Scientist: How does a small protein grip a surface where charged side chains and exposed backbone, both comfortable in water, lie beside hydrophobic groups? That is the problem at this site on a bacterial uracil-DNA glycosylase-like domain-containing protein.

The target sequence is: MIEEFSKNIPSTLLRKSGSVFYSGRDAFSNKADLYILGINPGGDPDEQASETIAWHTKKVLQNEPDNWSAYRDESWKDSVPGTWSMQPRVLHLFNKLGYQAGKVPASNVIFQRSRRESNIKHELRQLADECWPFHQAILEELEPKAILCFGNTAGDIVRKIVGANKQIDEFIETNNRRWRSRAYQGSSGIKVIVPTHPSIADWTASDTDPTAMIKRVLSA

The starting minibinder, 65 residues long, is: MRFDPEDVRSMDDLKRLARSLGKSEDREQYRELAKALGFTSPQDFRNFLRLEVGFSEERLDRIER

Here is the predicted structure of the unmutated complex.
Amino acid sequence: MIEEFSKNIPSTLLRKSGSVFYSGRDAFSNKADLYILGINPGGDPDEQASETIAWHTKKVLQNEPDNWSAYRDESWKDSVPGTWSMQPRVLHLFNKLGYQAGKVPASNVIFQRSRRESNIKHELRQLADECWPFHQAILEELEPKAILCFGNTAGDIVRKIVGANKQIDEFIETNNRRWRSRAYQGSSGIKVIVPTHPSIADWTASDTDPTAMIKRVLSA
Amino acid sequence: MRFDPEDVRSMDDLKRLARSLGKSEDREQYRELAKALGFTSPQDFRNFLRLEVGFSEERLDRIER
Repeated sequence: MIEEFSKNIPSTLLRKSGSVFYSGRDAFSNKADLYILGINPGGDPDEQASETIAWHTKKVLQNEPDNWSAYRDESWKDSVPGTWSMQPRVLHLFNKLGYQAGKVPASNVIFQRSRRESNIKHELRQLADECWPFHQAILEELEPKAILCFGNTAGDIVRKIVGANKQIDEFIETNNRRWRSRAYQGSSGIKVIVPTHPSIADWTASDTDPTAMIKRVLSA
Repeated sequence: MRFDPEDVRSMDDLKRLARSLGKSEDREQYRELAKALGFTSPQDFRNFLRLEVGFSEERLDRIER
């Protein structure tokens, strides 16, 4: 099944620095409760120019275990796997939901790694539309209850594409900054959950942890 | 540049302030902003500047130097 999804990666993107799969084969083999999307791969496209979408896809499909998860098993910034920045915060969510990381399908809205100094704001929707056929196939086959988008940039794009315009829940941080994590639902019933990005909010800390709201939305 | 933490009540206010400080590349004021907003991790504040404000890695390196 994961190989069939990989055929929906636009051929024009294969040589660009980036990545598609943030989960291995097991996560894409069965219906799922949750599909997780960041905006695009982190890192430096110049320093990681050889880490192309084609190379990364081949690595995940051929070399990684079937239960692989980028959030648990990948070393970021030479850290112990699963310990860098947002990784433990995403794993905290999975633990609270009772999910195994290797069974949660994950990707990014846009497969290309960020461009340095570029103002990509006006290009974001175009780039997202180019990648969306891949995500559409995931939604059709895996039928998740919700799409969880890391942060408002990814969330605003996905909500518009799937028509999830009605806010149905929120979490407000109990600190001085009072940032909001929100959940939305469309007329089709699809839910889009948009927590504050886990690389800027510590989901393991009680004043910034949106997981209770996420759990409510999935149980509703 | 001087700011009152109570005047920074929204993400848009914070982005506007961070962009204004970025024009001067005033490292001391960036450290004061992170502290005032309760960021306990320098990496989290760096990620905020990159993801929400839109700074490049090169600009972030200069600010943190």

Colleague: It has to pay for the water it displaces with contacts of its own. All the structures and binding outcomes we discuss are computed predictions, with no assay behind them.

Scientist: What happens to the binder with Leu37Ala, Ser41Lys, Asp44Glu and Glu58Asp?

Colleague: Together they are predicted to be strongly beneficial, and this mutant becomes the baseline. The start has no reliable docked arrangement, but now Glu44 in helix 3 forms a salt bridge with target Arg89 and rests against target Ile200. Ala37 and Asp58 only graze target Arg177 and Arg115, respectively, while Lys41 sits near the like charge of Arg89. Glutamate's longer reach at position 44 may help, but no single replacement can take the credit.

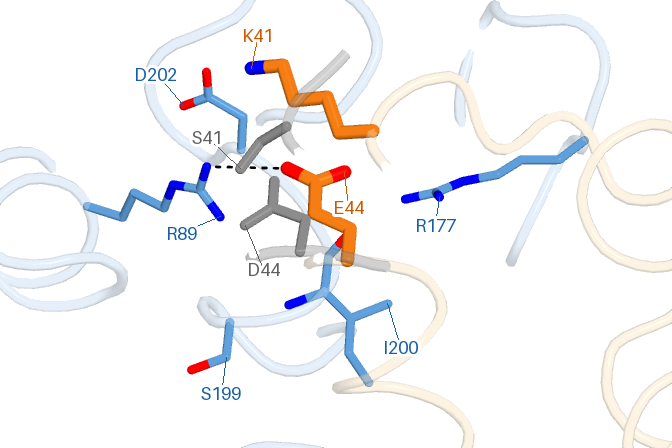
Asp44Glu and Ser41Lys are shown with target Arg89, Arg177, Ser199, Ile200 and Asp202, with old side chains gray, new ones orange and target residues blue. In every panel, a dashed line is a polar contact in that particular model; the text goes by what most predictions agree on, which may be fewer bonds.

Scientist: What about Met11Glu with Glu25Asp?

Colleague: That pair is predicted to be neutral, so the baseline stays. In helix 1, Glu11 lies against target Trp179 as methionine does and adds a hydrogen bond to target Asn152. Binder Glu52 loses its packing against that asparagine, perhaps offsetting the gain. Loop position 25 makes no lasting contact either way.

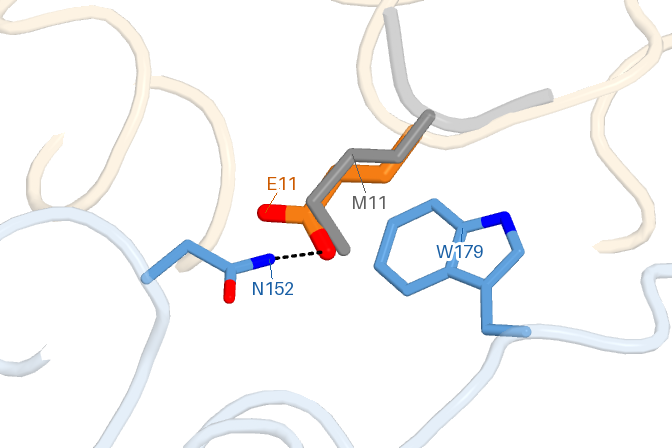
Met11Glu is shown beside target Asn152 and Trp179.

Scientist: And Phe55Tyr alone?

Colleague: It is predicted to be beneficial and is carried forward. Either ring at this loop position only brushes target Glu117, although binder Met11 gains contact with target Asn152. The local contacts do not explain why the added hydroxyl helps.

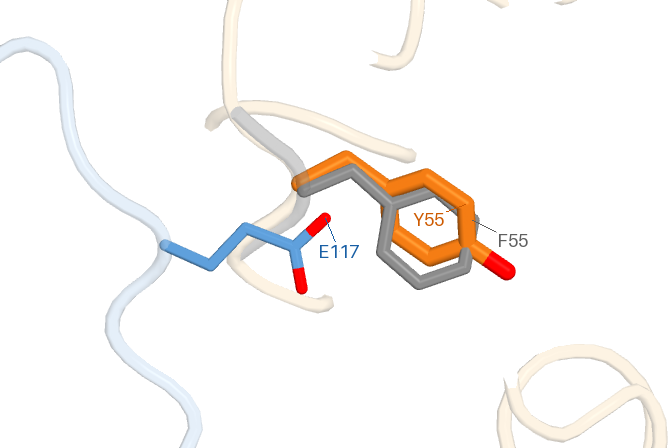
Phe55Tyr is shown with target Glu117.

Scientist: Suppose Glu44Asp comes with Tyr55Phe.

Colleague: The combination is predicted to be strongly deleterious. Asp44 keeps the contacts with target Arg89 and Ile200, and Phe55 skims target Arg116 and Glu117. Elsewhere, binder Gln43 gains packing against target Trp84, but binder Met11, Phe48 and Glu52 lose theirs against target Asn152, Trp179 and Gly151, respectively. The shorter acid may pull the binder out of position, though the favorable tyrosine is also gone.

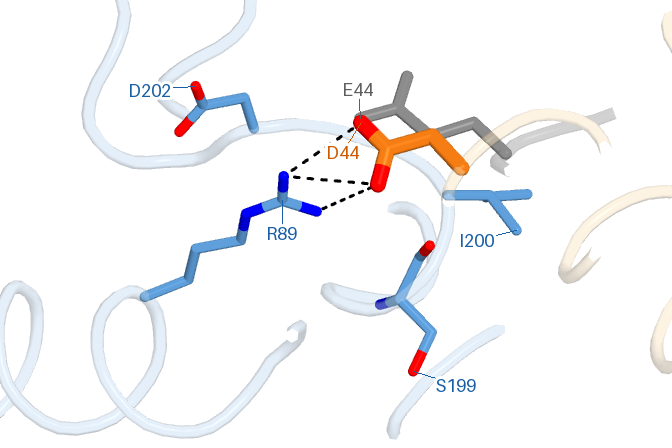
Glu44Asp is shown among target Arg89, Ser199, Ile200 and Asp202.

Scientist: How do Met11Leu, Tyr55Phe, Asp58Arg and Arg59Lys fare?

Colleague: This mutant is predicted to be strongly deleterious. Leu11 keeps contact with target Trp179 but not Asn152, and Phe55 hardly reaches target Asn119. Helix 4 loses the salt bridges from Asp58 to target Arg115 and from Arg59 to target Glu117. Arg58 pairs with Glu117 instead and makes a backbone hydrogen bond with target Arg116, which apparently cannot compensate for the combined changes.

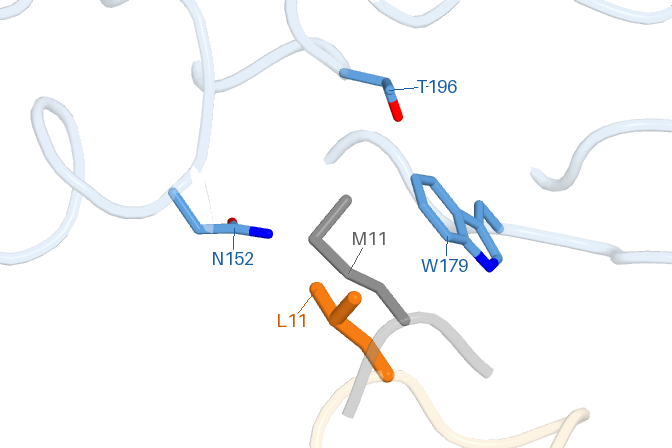
Met11Leu is shown with target Asn152, Trp179 and Thr196.

Scientist: What do Arg9Glu and Gly54His do?

Colleague: They are predicted to be deleterious, despite new contacts. Glu9 removes a positive charge near target Arg178. Where Gly54 scarcely meets the target, His54 packs against its Asn119, Lys121, Leu124 and Thr153, hydrogen bonding to Asn119 and Thr153. Binder Glu57 and Asp61 also engage target Arg116. However, binder Met11 and Glu52 lose packing against target Asn152 and Gly151, so the bulkier loop may disturb the fit nearby.

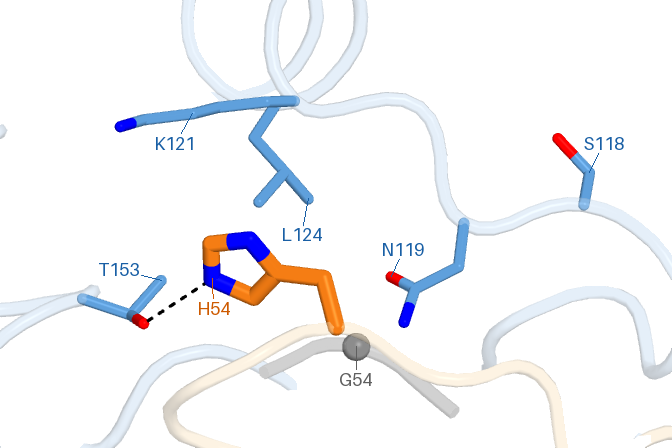
Gly54His is shown among target Ser118, Asn119, Lys121, Leu124 and Thr153.

Scientist: Consider Glu25Asp, Lys41Asn, Asp58Glu and Glu64Asp.

Colleague: The set is predicted to be neutral and is not adopted. Asn41 removes the like charge near target Arg89, while Glu58 gives up the salt bridge to target Arg115. Those effects may cancel, or both may be small. Positions 25 and 64 have no persistent target contact before or after.

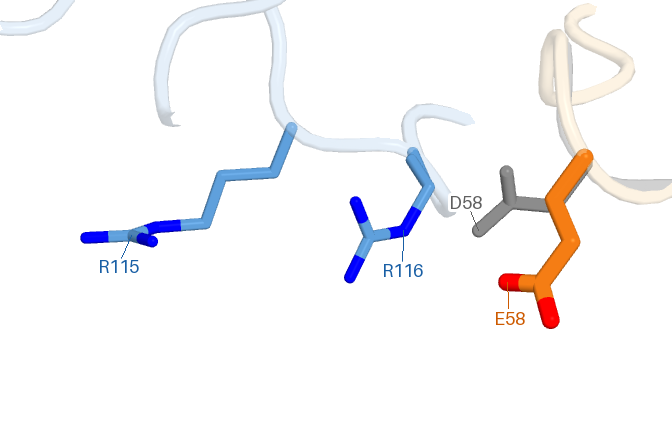
Asp58Glu is shown near target Arg115 and Arg116.

Scientist: What if Met11His is paired with Gly54Ser?

Colleague: The effect is predicted to be strongly deleterious, leaving no dependable docked structure. In the baseline, Met11 rests on target Asn152 and Trp179, and Gly54 lightly touches target Glu117 and Asn119. A rigid histidine may fit poorly where flexible methionine lies, or the loop may need glycine's backbone freedom.

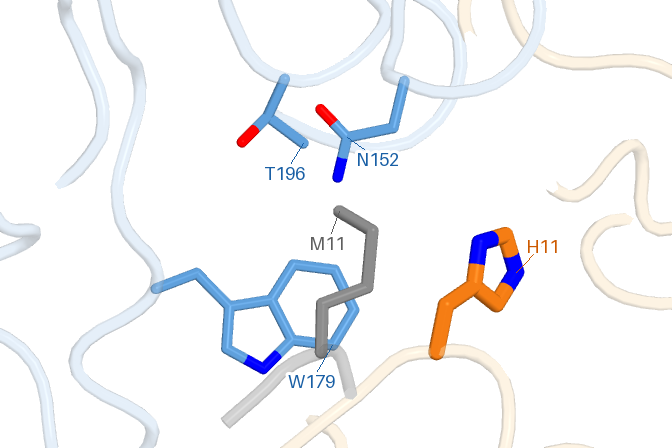
Met11His is overlaid on the earlier design's pose, with target Asn152, Trp179 and Thr196.

Scientist: What comes of Leu14Ala with Phe39Gly?

Colleague: The pair is predicted to be beneficial, and both join the baseline. Ala14 in helix 1 retains little of leucine's contact with target Trp179, and loop residue Gly39 loses the ring's packing against target Trp179 and Ile200. Binder Met11 also leaves target Asn152. In exchange, target Arg177 gains a hydrogen bond with binder Thr40 and a salt bridge with Glu44, and binder Lys41 no longer sits close to target Arg89. Less bulk may let the loop settle differently.

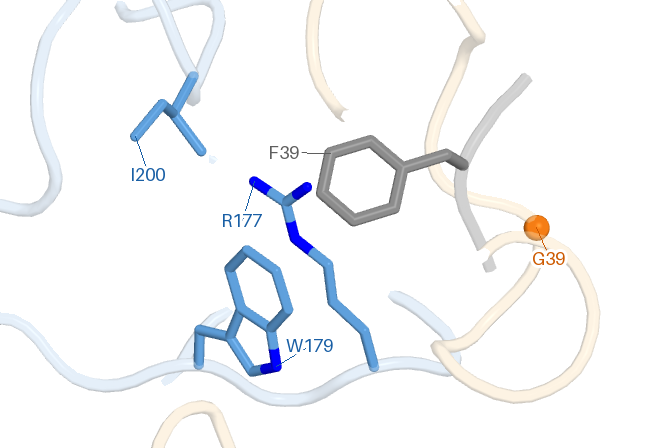
Phe39Gly is shown with target Arg177, Trp179 and Ile200.

Scientist: How about Ala37Asp and Arg50His?

Colleague: These are predicted to be strongly deleterious together, and the binder's placement becomes uncertain. Baseline Ala37, in a loop, only grazes target Arg177 and Trp179, while Arg50 in helix 3 just reaches target Ser118. Stripping water from an aspartate beside the tryptophan could be costly, but such light contacts explain little.

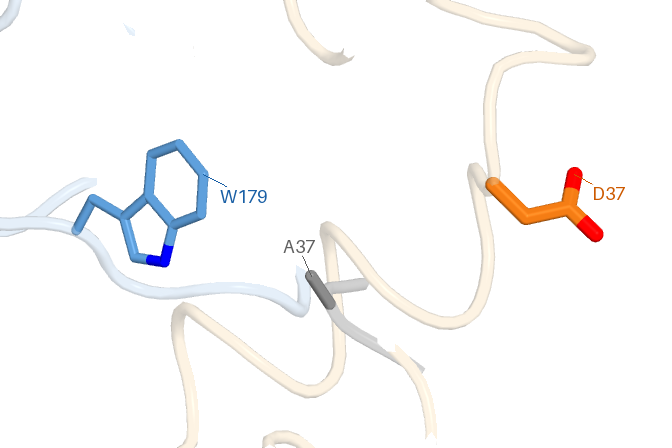
Ala37Asp is overlaid on the earlier design's pose, beside target Trp179.

Scientist: Take Met11Ile, Ala37Leu, Asn47Phe and Arg59Lys.

Colleague: That mutant is predicted to be deleterious. Ile11 and Leu37 both lie against target Trp179, which also gains contacts with binder Val8 and Ala14, and binder Arg9 bonds to the backbone of target Asn176. Phe47 in helix 3 packs against target Trp84 and Ser199 but cannot make asparagine's hydrogen bond to the Ser199 backbone. Lys59 loses the salt bridge to target Glu117, binder Glu44 loses its bridge to target Arg177, and binder Leu51 leaves target Ile200. The added packing seems a poor trade for those losses.

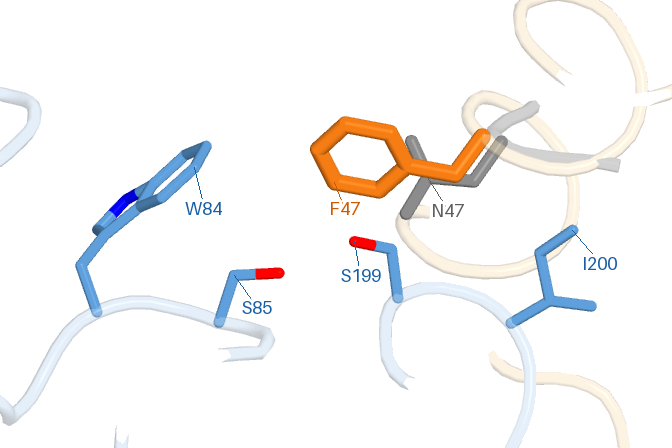
Asn47Phe is shown among target Trp84, Ser85, Ser199 and Ile200.

Scientist: And Leu51Phe by itself?

Colleague: This single replacement is predicted to be strongly deleterious. Leu51 in helix 3 nestles against target His197 and Ile200. Phe51 keeps the backbone hydrogen bond to target Thr153 but loses that packing. Binder Glu44 also loses its bridge to target Arg177, and binder Glu52 its bond to the Thr153 backbone. The ring is probably too large or the wrong shape.

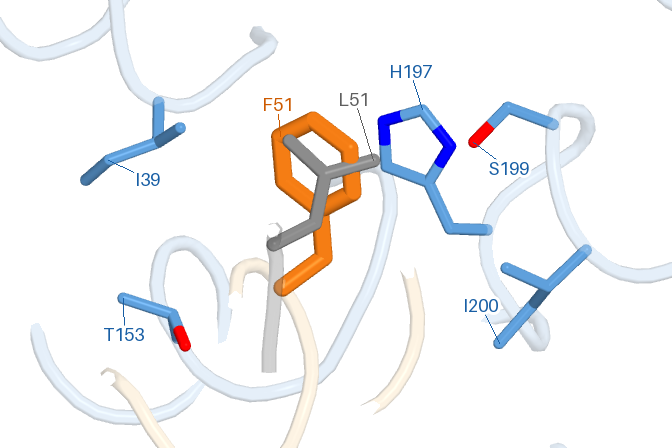
Leu51Phe is shown with target Ile39, Thr153, His197, Ser199 and Ile200.

Scientist: What follows from Lys23Tyr, Gln29Glu, Asp58Glu and Glu64Asp?

Colleague: A strongly deleterious effect is predicted, with no trustworthy docking. Of the original residues, only Asp58 has a stable target contact, its salt bridge to Arg115. Yet Asp58Glu and Glu64Asp also occur in a neutral mutant of an earlier baseline. The changes at loop position 23 and position 29 in helix 2 may affect the binder's own fold, but the contacts cannot tell us.

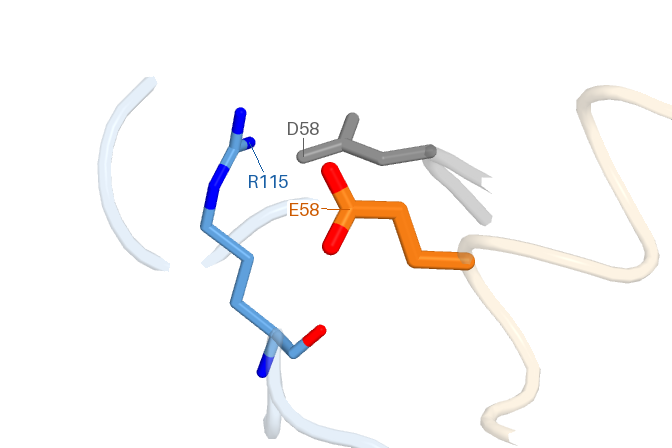
Asp58Glu is overlaid on the earlier design's pose, near target Arg115.

Scientist: What about Glu52Asn with Asp58Gln?

Colleague: They are predicted to be strongly deleterious, and no convincing complex emerges. Baseline Glu52, in helix 3, packs against target Gly151 and Asn152 and hydrogen bonds to the backbone of Asn152 and Thr153, as well as the Thr153 side chain. Shorter, uncharged asparagine probably cannot reproduce that network. Gln58 also lacks the charge that pairs with target Arg115, so either loss could matter.

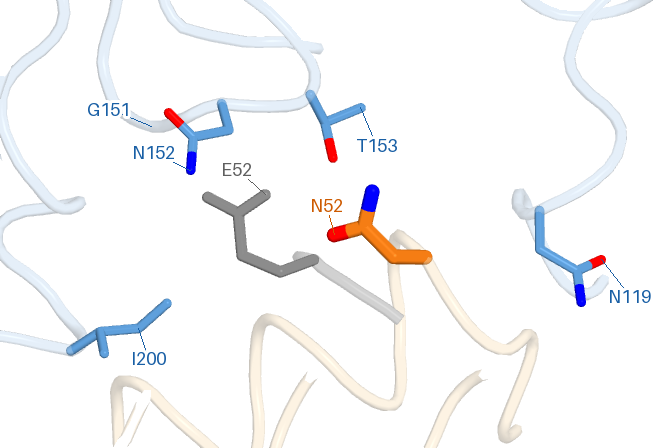
Glu52Asn is overlaid on the earlier design's pose, with target Asn119, Gly151, Asn152, Thr153 and Ile200.

Scientist: Consider Met11His, Ala37Asp, Thr40Ile and Leu51Ile.

Colleague: This set is predicted to be strongly deleterious, and the binder cannot be placed reliably. Ile40 has no hydroxyl for threonine's hydrogen bond to target Arg177, and Ile51 branches differently from the leucine that fits target His197 and Ile200. His11 and Asp37, both at positions beside target Trp179, each appear in another strongly deleterious mutant, so the blame cannot be assigned.

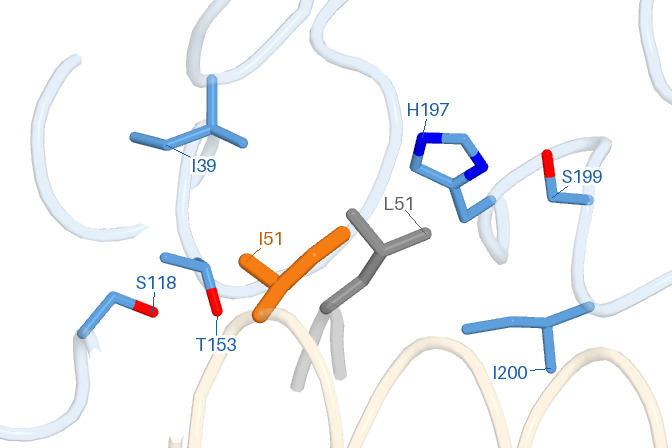
Leu51Ile is overlaid on the earlier design's pose, with target Ile39, Ser118, Thr153, His197, Ser199 and Ile200.

Scientist: How do Met11Phe, Glu44Ala, Leu51Tyr and Arg59Gln fare?

Colleague: Together they are predicted to be strongly deleterious, with the docking left in doubt. Ala44 cannot form the salt bridges to target Arg89 and Arg177, nor Gln59 the one to target Glu117. Rings also replace Met11 at target Trp179 and Leu51 at target His197 and Ile200. Lost charge and added bulk may both contribute.

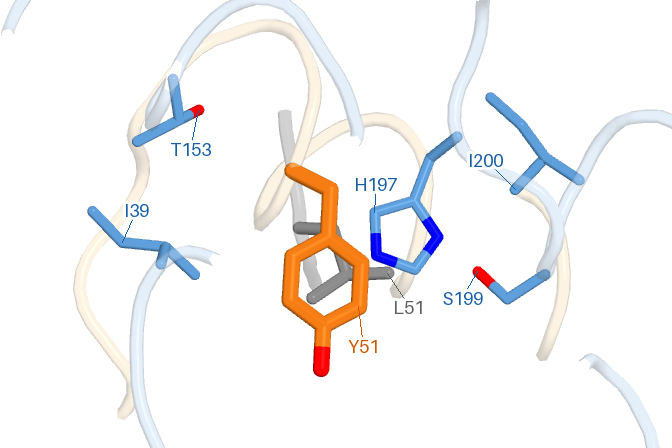
Leu51Tyr is shown with target Ile39, Thr153, His197, Ser199 and Ile200.

Scientist: Which design ranks highest overall?

Colleague: It carries Leu14Ala, Leu37Ala, Phe39Gly, Ser41Lys, Asp44Glu, Phe55Tyr and Glu58Asp. It is predicted to bind far better than the start, with a confidently modelled interface.

Its sequence is: MRFDPEDVRSMDDAKRLARSLGKSEDREQYRELAKAAGGTKPQEFRNFLRLEVGYSEDRLDRIER

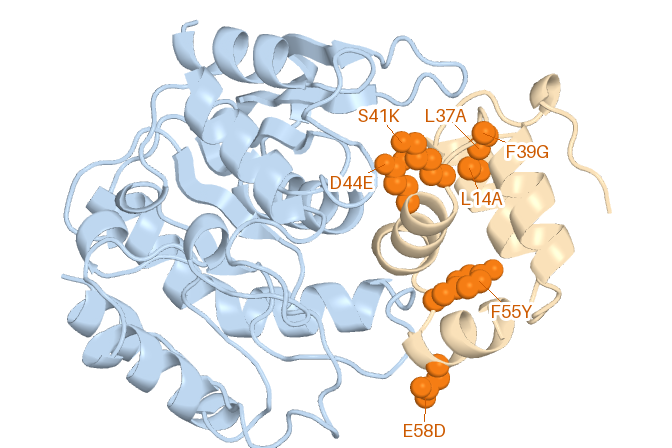
The whole final complex is shown with the target pale blue, the binder pale orange and the side chains that differ from the start as orange spheres.

Scientist: So what does this target want from a binder?

Colleague: The predictions favor an interface built on helix 3. Binder Glu44 offers a long acid to target Arg89 and Arg177, while binder Asn47 and Glu52 hydrogen bond to the target backbone at Ser199 and at Asn152 and Thr153, respectively. Hydrophobic Phe48 and Leu51, with Met11 from helix 1, cover target Trp179, His197 and Ile200. Around these, binder Thr40 bonds to target Arg177, Gly54 to the backbone of target Ser118, and Asp58 and Arg59 pair with target Arg115 and Glu117.

They also favor tyrosine over phenylalanine at binder position 55, and small residues at 14 and 39 taken together. The clearest thing to avoid is an aromatic ring at 51. Less certainly, because those replacements come in groups, the predictions disfavor shortening or neutralizing the acids at 44 and 52, replacing Gly54 or Arg59, and placing histidine at 11 or aspartate at 37.